# Changing an antibody against a RelE/StbE toxin

The target is an addiction module toxin of the RelE/StbE family from Desulfuromonadia, possibly one domain of it.

Target sequence: MRVEWTTGAQRNLDSIERYIARDNPTAAAKTVLKIVKRTFSQLSTQPSSGKPGRIDGTRELIFTEFPYIVIYTVRQDAVFILRVFHTSQCLENLPEQ

Starting antibody Fv, numbered sequentially along each chain: VH: EVQLVQSGAEVKKPGASVKVSCKASGYLSSLDFNYWVRQAPGQGLEWIGEIDLSNGEINFNEKFKSRATLTVDTSTSTAYLELSSLRSEDTAVYYCARSLLEYYWGQGTLVTVSS VL: DIQMTQSPSSLSASVGDRVTITCKASQNIIRVLAWFQQKPGKAPKGLIRSASTLLSGVPSRFSGSGSGTDFTLTISSLQPEDFATYYCQQYIGVPNTFGQGTKVEIK

In silico complex, binder last:
Amino acid sequence: MRVEWTTGAQRNLDSIERYIARDNPTAAAKTVLKIVKRTFSQLSTQPSSGKPGRIDGTRELIFTEFPYIVIYTVRQDAVFILRVFHTSQCLENLPEQ
Amino acid sequence: EVQLVQSGAEVKKPGASVKVSCKASGYLSSLDFNYWVRQAPGQGLEWIGEIDLSNGEINFNEKFKSRATLTVDTSTSTAYLELSSLRSEDTAVYYCARSLLEYYWGQGTLVTVSS
Amino acid sequence: DIQMTQSPSSLSASVGDRVTITCKASQNIIRVLAWFQQKPGKAPKGLIRSASTLLSGVPSRFSGSGSGTDFTLTISSLQPEDFATYYCQQYIGVPNTFGQGTKVEIK
Repeated sequence: MRVEWTTGAQRNLDSIERYIARDNPTAAAKTVLKIVKRTFSQLSTQPSSGKPGRIDGTRELIFTEFPYIVIYTVRQDAVFILRVFHTSQCLENLPEQ
Repeated sequence: EVQLVQSGAEVKKPGASVKVSCKASGYLSSLDFNYWVRQAPGQGLEWIGEIDLSNGEINFNEKFKSRATLTVDTSTSTAYLELSSLRSEDTAVYYCARSLLEYYWGQGTLVTVSS
Repeated sequence: DIQMTQSPSSLSASVGDRVTITCKASQNIIRVLAWFQQKPGKAPKGLIRSASTLLSGVPSRFSGSGSGTDFTLTISSLQPEDFATYYCQQYIGVPNTFGQGTKVEIK
């Protein structure tokens, strides 16, 4: 199954990288790369492996190795990555679409 | 100054194994990936697999998974690719590479498989 | 597997020319793309990571752009040492995959 990255998710990844890079540019690059590689690998083969999301119509992919959650939805021909949040953030509001 | 130095050229018969070494010197991050890529004569680049140096996790191109072994000896800063059950189509230059923020490549190791 | 398709396969150019090479991914790879230069008999050399981030020691005449599926490597003013084969690589998927290469030759 194809994995599509929304503008919102891409902005989240940029913000995560910028935040970590203040202290450790190498760790910033590594963390963002691992998030995207894990998300692609798992959801391209197992699109339903995340748990039902807190927001209707979404699913959540949770990682054990880093404190981030991927918010996504499954459509007929692709998985759409909507948001990437730190687990300490309250995950109340996804923008419409 | 970061350098990756690979072991010398090898000539093998079909069915044999080869083990290519890649010794790193200079400052290198423990967060890097160590990759292996090969290039058959006159052909493009083919990714074999990688080790995540931070946790030892390995990913293979499925094409090689049953015949390839990737290891790292941290005491000598040396990565290894072992490829077994060699065939003539395995004749190629084998490169080690290291990446995350920068890309470093070894000089390549020619492996020739012929009867 | 994610396919990477480069255009053109080869091109002829003169010193001082602006050269553009494109790379298309078969699916969205965000910006998880690198560019490499390879001269005959030598290992590849990294130019760009993350679609647009220039690697250390790479001349500023090299630049990269693109996101999603369509990517471009640009050499703003070709120099004699830039005649080589150029490859793009996606590194989001397993296996990682390379484009077939673009040979840049002297006209």

Every structure and every change in binding described here is a computed prediction, not a measurement.

1. What happens when the starting design, our first incumbent, takes heavy F33E, heavy D52V and light V32G? Heavy F33 rests against target K30 and L33, heavy D52 forms salt bridges with target K30 and K34, and light V32 grazes target L33 and V36. The combination is predicted to be strongly deleterious. The variant cannot be placed reliably on the target, so its contacts are unknown. Removing both an aromatic ring and an acid from beside target K30 may be costly, but the changes cannot be judged separately.

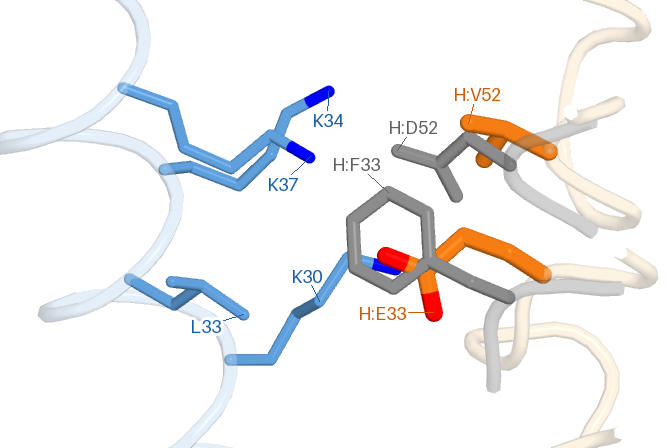
Heavy F33E and D52V, laid onto the incumbent's pose near target K30, L33, K34 and K37, with old side chains in gray, new ones in orange and target residues in blue. The close-ups each come from a single predicted structure, whose polar contacts are dashed; only those that persist from model to model count as bonds in the text.

2. How do heavy D52Y, light Q27V and light I92V fare together? Heavy D52 pairs with target K30 and K34, light Q27 lies against target F40, and light I92 touches target V36 and F40. This round is predicted to be highly deleterious. Heavy Y52 leans on target K34 and hydrogen-bonds to K37, while light V27 only brushes target R2 and light V92 keeps the old partners. Heavy L31, F33 and E57 also lose interactions with target K30 or K34. A bulky, uncharged tyrosine plausibly unsettles the network around these lysines, though the light changes may contribute.

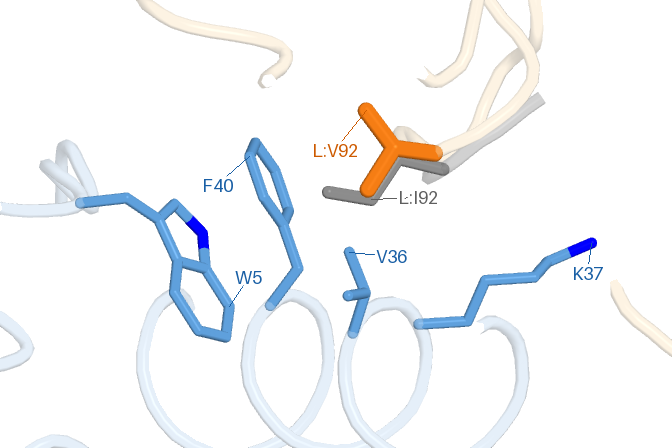
Light I92V, shown with target W5, V36, K37 and F40.

3. What comes of heavy S54G, light I30P and light Y91W? Heavy S54 hydrogen-bonds to target K30, light I30 nestles among target W5, Q10 and V36, and light Y91 meets target L33. The set is predicted to be deleterious by a wide margin. No dependable model of the complex emerges. Glycine removes a hydroxyl, proline constrains the backbone and tryptophan needs more room, and any of these could be responsible.

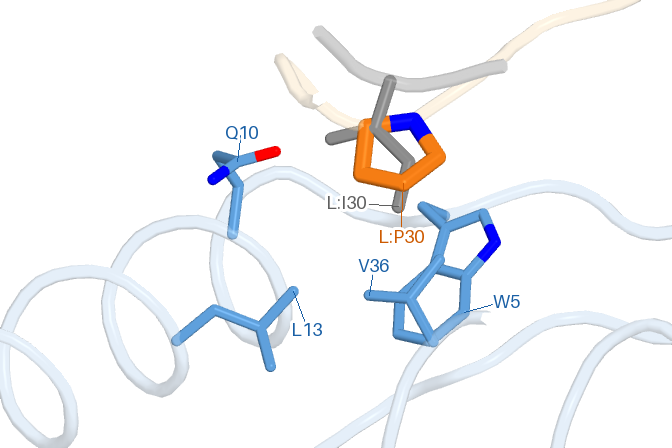
Light I30P beside target W5, Q10, L13 and V36.

4. What is the effect of light N28S, I92V and G93S? Light N28 hydrogen-bonds to target E4, light I92 sits against target V36 and F40, and light G93 skims that same phenylalanine. Together they are predicted to be deleterious. Light S28 lacks the hydrogen bond and only grazes target V3, E4 and F40. Light V92 retains its partners, S93 makes no lasting contact, and Q27 gains target R2. The missing bond to target E4 is one possible cause, as is placing a side chain where glycine had none.

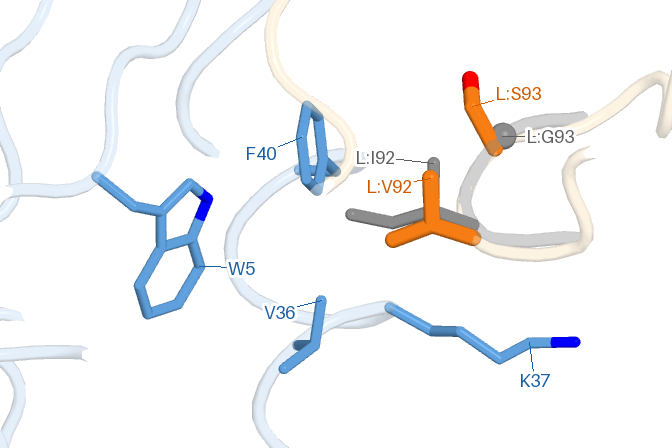
Light I92V and G93S with target W5, V36, K37 and F40.

5. Where do heavy F33S, D52L and L100Y take the design? Heavy F33 covers target K30 and L33, heavy D52 pairs with target K30 and K34, and heavy L100 touches target A29 and K30. The result is predicted to be severely deleterious, and the binding geometry becomes too uncertain to read. Every one of the replaced residues contacts target K30, so disturbing the surroundings of that lysine is a reasonable guess at the cause.

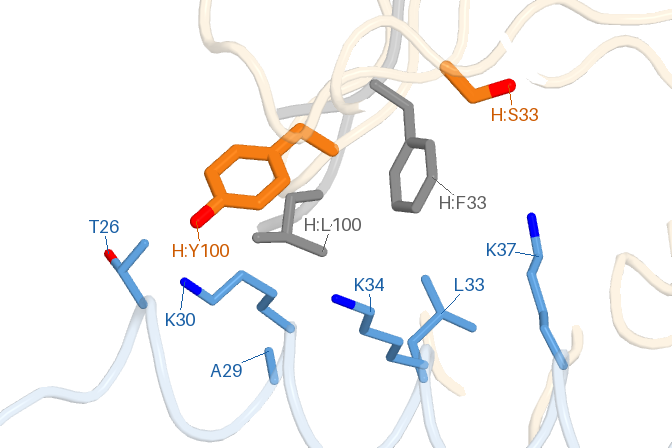
Heavy L100Y and F33S near target T26, A29, K30, L33, K34 and K37.

6. How does the interface respond to heavy L31T, light Q27D and light N28R? Heavy L31 rests on target T26 and A27, and its backbone hydrogen-bonds to target K30. Light Q27 touches target F40, and light N28 bonds to target E4. This trio is predicted to be strongly deleterious. Arginine could in principle pair with target E4, but there is no trustworthy structure to check. A smaller, more polar residue at heavy 31 or a charge beside target F40 might outweigh any such gain.

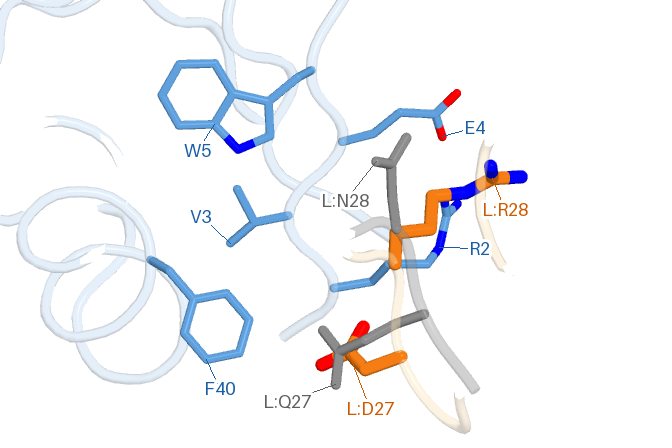
Light N28R and Q27D alongside target R2, V3, E4, W5 and F40.

7. What do heavy S29D, heavy S30P and light V94F do? Heavy S29 just brushes target T26, while heavy S30 and light V94 have no persistent partner. The combination is predicted to be beneficial and becomes the incumbent. Heavy D29 now sits against target T26 and hydrogen-bonds to it, light F94 reaches target K37, and heavy P30 stays out of contact. An aromatic ring suits the long hydrocarbon stem of a lysine, and aspartate readily accepts hydrogen bonds. Both may extend the interface without displacing existing contacts, but neither can claim the credit alone.

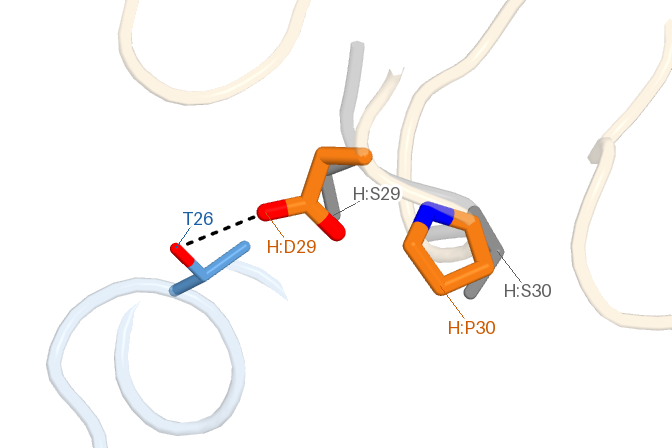
Heavy S29D and S30P near target T26.

8. What follows from heavy L31F, light Y91F and light F94L? Heavy L31 contacts target T26, A27 and K30, light Y91 lies on target L33, and light F94 lies along target K37. These changes are predicted to be very deleterious, leaving the antibody without a credible position on the target. Each looks conservative, yet together they add a ring, remove a hydroxyl and remove another ring. The fit may depend on shape as well as hydrophobicity.

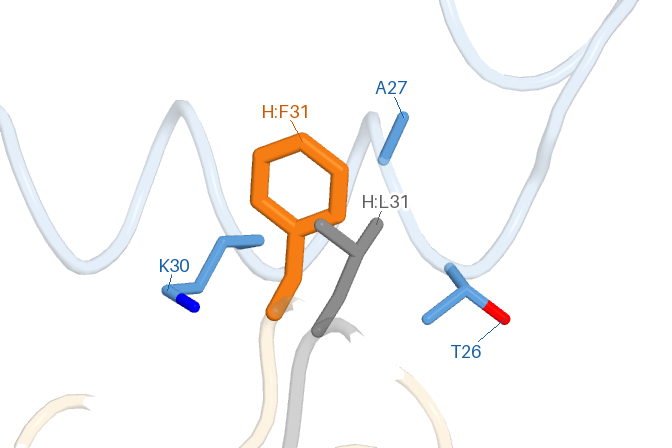
Heavy L31F, laid onto the incumbent's pose, with target T26, A27 and K30.

9. What does light Q27Y do on its own? The glutamine rests against target F40. The change is predicted to be strongly deleterious. The complex can no longer be modelled with confidence, so contacts offer no explanation, but here the loss belongs to one substitution. Valine and aspartate at this position also appeared in poor variants, which suggests that glutamine's length and flexible, neutral side chain suit the site. A nearby aromatic residue is not reason enough to add another.

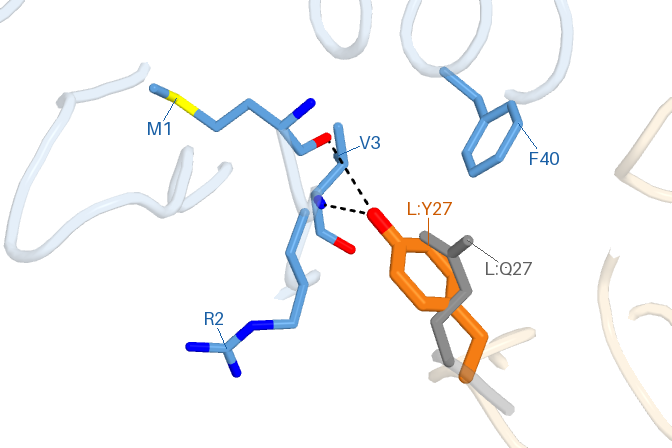
Light Q27Y with target M1, R2, V3 and F40.

10. And what about light G93A alone? This glycine makes only glancing contact with target F40. Adding a methyl group is predicted to be deleterious. Alanine does settle against target F40, so the contacts do not account for the loss. Taken with the serine in round 4, the result suggests that the loop may need a backbone shape or a close approach that glycine allows most easily.

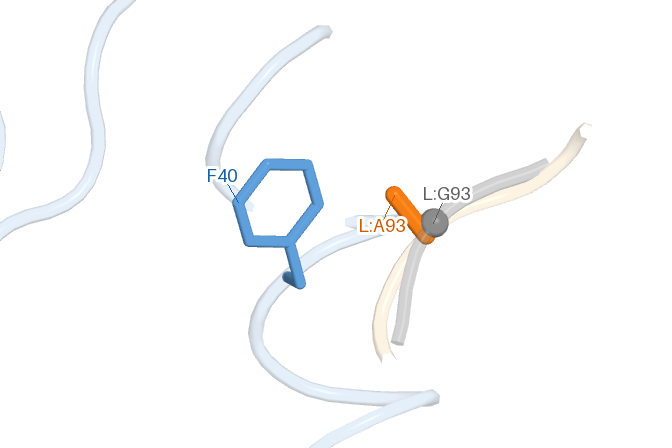
Light G93A next to target F40.

11. How do heavy P30S, heavy L101M and light N96H work out? The first restores the original serine. Heavy P30 and light N96 have no regular contact with the target, and heavy L101 touches target T26. The round is predicted to be beneficial, and this variant takes over as the incumbent. Heavy M101 spans target P25 and T26, light H96 grazes target K37, and heavy S30 remains unengaged. Heavy D29 loses its hydrogen bond and close contact with target T26, so the gain does not need them. Flexible methionine may follow the helix surface better than branched leucine, although it is not tested alone.

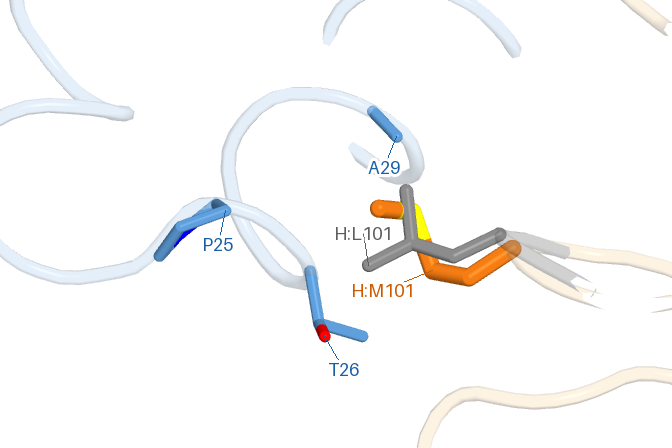
Heavy L101M with target P25, T26 and A29.

12. What is the net effect of heavy D29T, heavy E50Q and light I92M? Heavy D29 now only skims target T26, heavy E50 forms a salt bridge with target K37, and light I92 touches target V36 and F40. The set is predicted to be roughly neutral, so the incumbent stays. Neither heavy T29 nor Q50 holds a contact. Light M92 keeps target V36 and F40, and the backbones of light M92 and Y91 now hydrogen-bond to target K37. The lysine appears to have exchanged partners, which may offset the lost salt bridge.

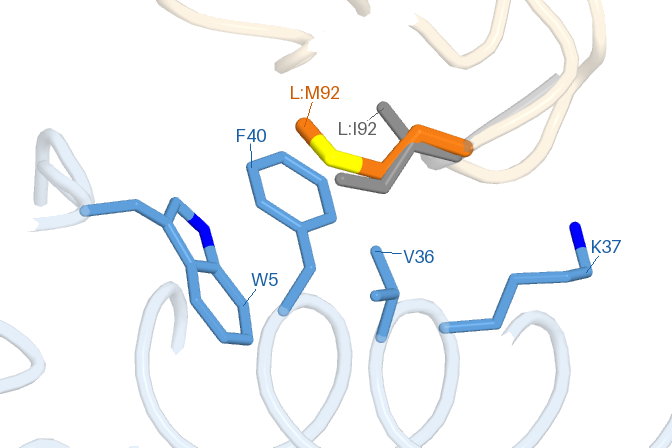
Light I92M among target W5, V36, K37 and F40.

13. What happens with heavy L31I, light N28D and light I92D? Heavy L31 meets target T26, A27 and K30, light N28 bonds to target E4, and light I92 covers target V36 and F40. The outcome is predicted to be deleterious, and the antibody adopts a different pose. Heavy I31 now lies against target I55, L82 and R83, with a backbone hydrogen bond to R83. Light D28 has no stable partner, and light D92 sits near the like charge of target D14. Acids facing target E4 and a hydrophobic patch could plausibly make the original site unattractive.

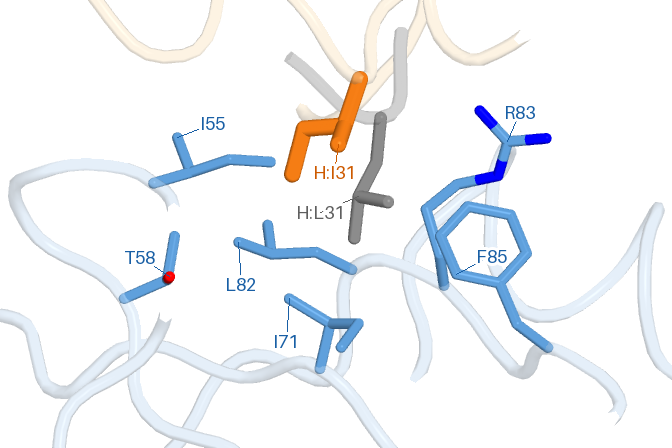
Heavy L31I with target I55, T58, I71, L82, R83 and F85, the incumbent laid onto the variant's pose.

14. What does heavy N55D do by itself? The asparagine lies at the fringe of target K34 and R38. This change is predicted to be beneficial and is carried forward in a new incumbent. Heavy D55 forms salt bridges with both residues. Elsewhere, heavy F33 picks up contact with target L33 and heavy L100 lets go of target A29. Aspartate has nearly the shape of asparagine, so the likely advantage is a complementary charge that needs no extra room.

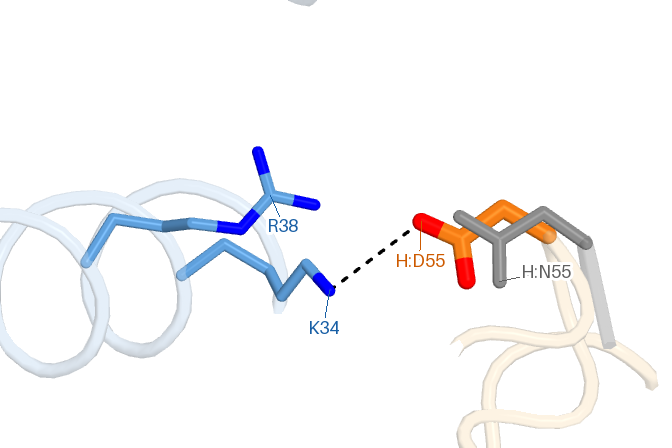
Heavy N55D facing target K34 and R38.

15. How does the design take heavy D52T alone? The aspartate pairs with target K30 and K34. The substitution is predicted to be deleterious. Threonine makes no consistent contact, and heavy L31 loses its hold on target T26, A27 and K30. New contacts from heavy D32 to target K30 and heavy L100 to target A29 do not make up the difference. Valine, tyrosine and leucine at heavy 52 also appeared in losing variants, so the charge probably matters, perhaps both for attracting target K30 and for positioning it.

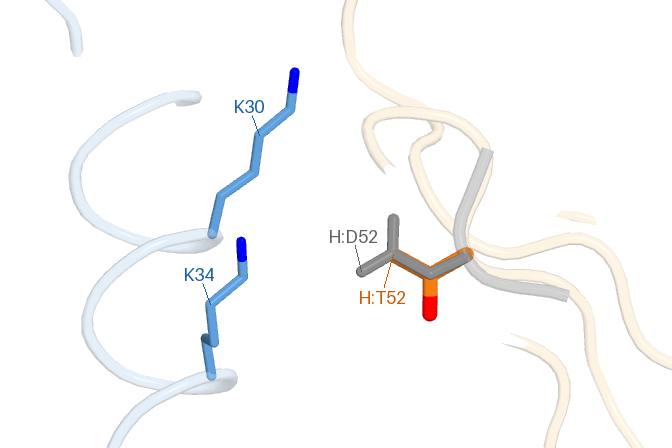
Heavy D52T with target K30 and K34.

16. What results from heavy F33L, heavy D55E and light Q27P? Heavy F33 lies against target K30, L33 and K34, heavy D55 pairs with target K34 and R38, and light Q27 touches target R2 and F40. The combination is predicted to be highly deleterious. Heavy L33 falls out of contact, heavy E55 keeps only target K34, and light P27 keeps only target F40. Heavy E57 loses its bridge to target K34, although heavy D29 and L31 gain contacts with target T26 and K30, respectively. Leucine may lack the ring's reach and glutamate may crowd the neighboring acid, but their effects cannot be separated from the proline's.

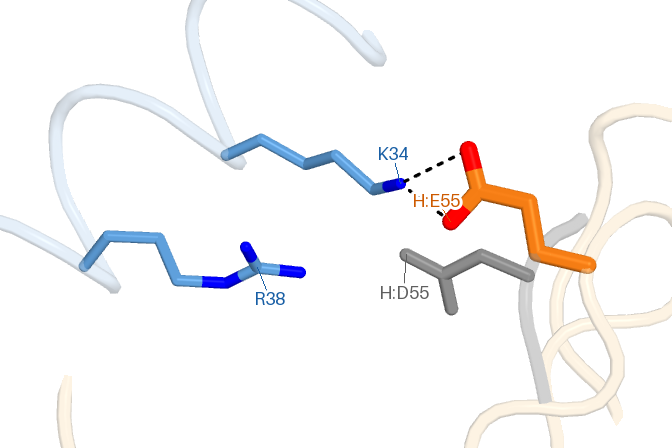
Heavy D55E near target K34 and R38.

17. How do heavy L100V, light Y91W and light F94V compare with the incumbent? Heavy L100 touches target K30, light Y91 rests on target L33, and light F94 meets target K37 and S41. The round is predicted to be deleterious. Heavy V100 contacts target A29, K30 and L33, heavy D29 regains target T26, and heavy F33 reaches target K37. However, light W91 merely grazes target K37 and light V94 loses touch altogether. The lost aromatic contacts on the light chain may outweigh the gains on the heavy chain.

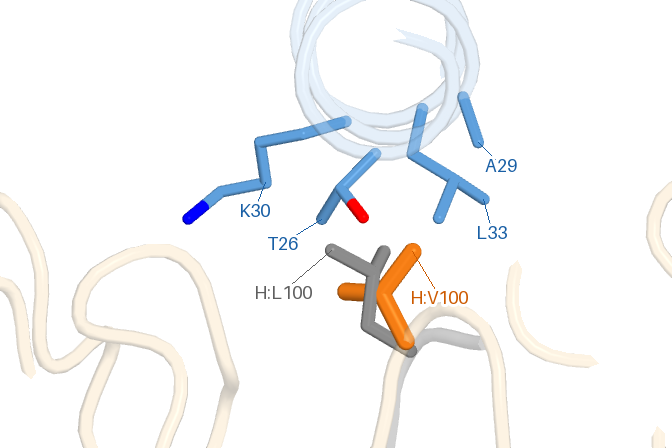
Heavy L100V with target T26, A29, K30 and L33.

The best design overall comes from round 14. It carries heavy S29D, N55D and L101M with light V94F and N96H, has a confidently modelled interface, and is predicted to bind far better than the start.

Final sequence: VH: EVQLVQSGAEVKKPGASVKVSCKASGYLDSLDFNYWVRQAPGQGLEWIGEIDLSDGEINFNEKFKSRATLTVDTSTSTAYLELSSLRSEDTAVYYCARSLMEYYWGQGTLVTVSS VL: DIQMTQSPSSLSASVGDRVTITCKASQNIIRVLAWFQQKPGKAPKGLIRSASTLLSGVPSRFSGSGSGTDFTLTISSLQPEDFATYYCQQYIGFPHTFGQGTKVEIK

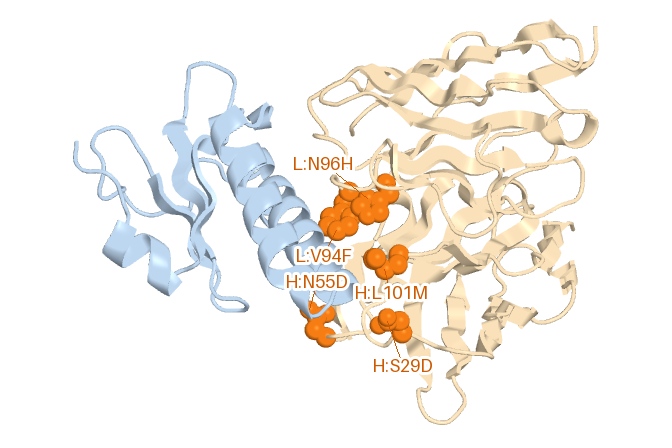
The whole final complex, with the target in pale blue, the antibody in pale orange and side chains that differ from the start as orange spheres.

Against this target, the predictions favor acids facing the basic helix surface formed by K30, K34, K37 and R38. Aspartates at heavy 52 and 55 have the most direct support, with heavy E57 and the hydroxyl of heavy S54 alongside. Heavy E50 pairs with target K37, but may be replaceable when backbone groups take over.

They also favor well-fitted nonpolar side chains: heavy L31 and M101 around target T26, heavy F33 and L100 at target K30, light Y91 at target L33, and light F94 along target K37. Light I30 and I92 cover the patch around target V36, and methionine appears tolerable at light 92. At the edge, light I2 and Q27 meet target F40, light N28 bonds to target E4, and light R31 pairs with target D14. Most of these preferences rest on modelled contacts and grouped changes.

The clearest things to avoid are removing the charge at heavy 52, placing tyrosine at light 27 and giving light 93 a side chain. More tentatively, the predictions disfavor replacing heavy L31, heavy F33 or light Y91, even with similar residues, and putting acids opposite target E4 or the V36 and F40 patch.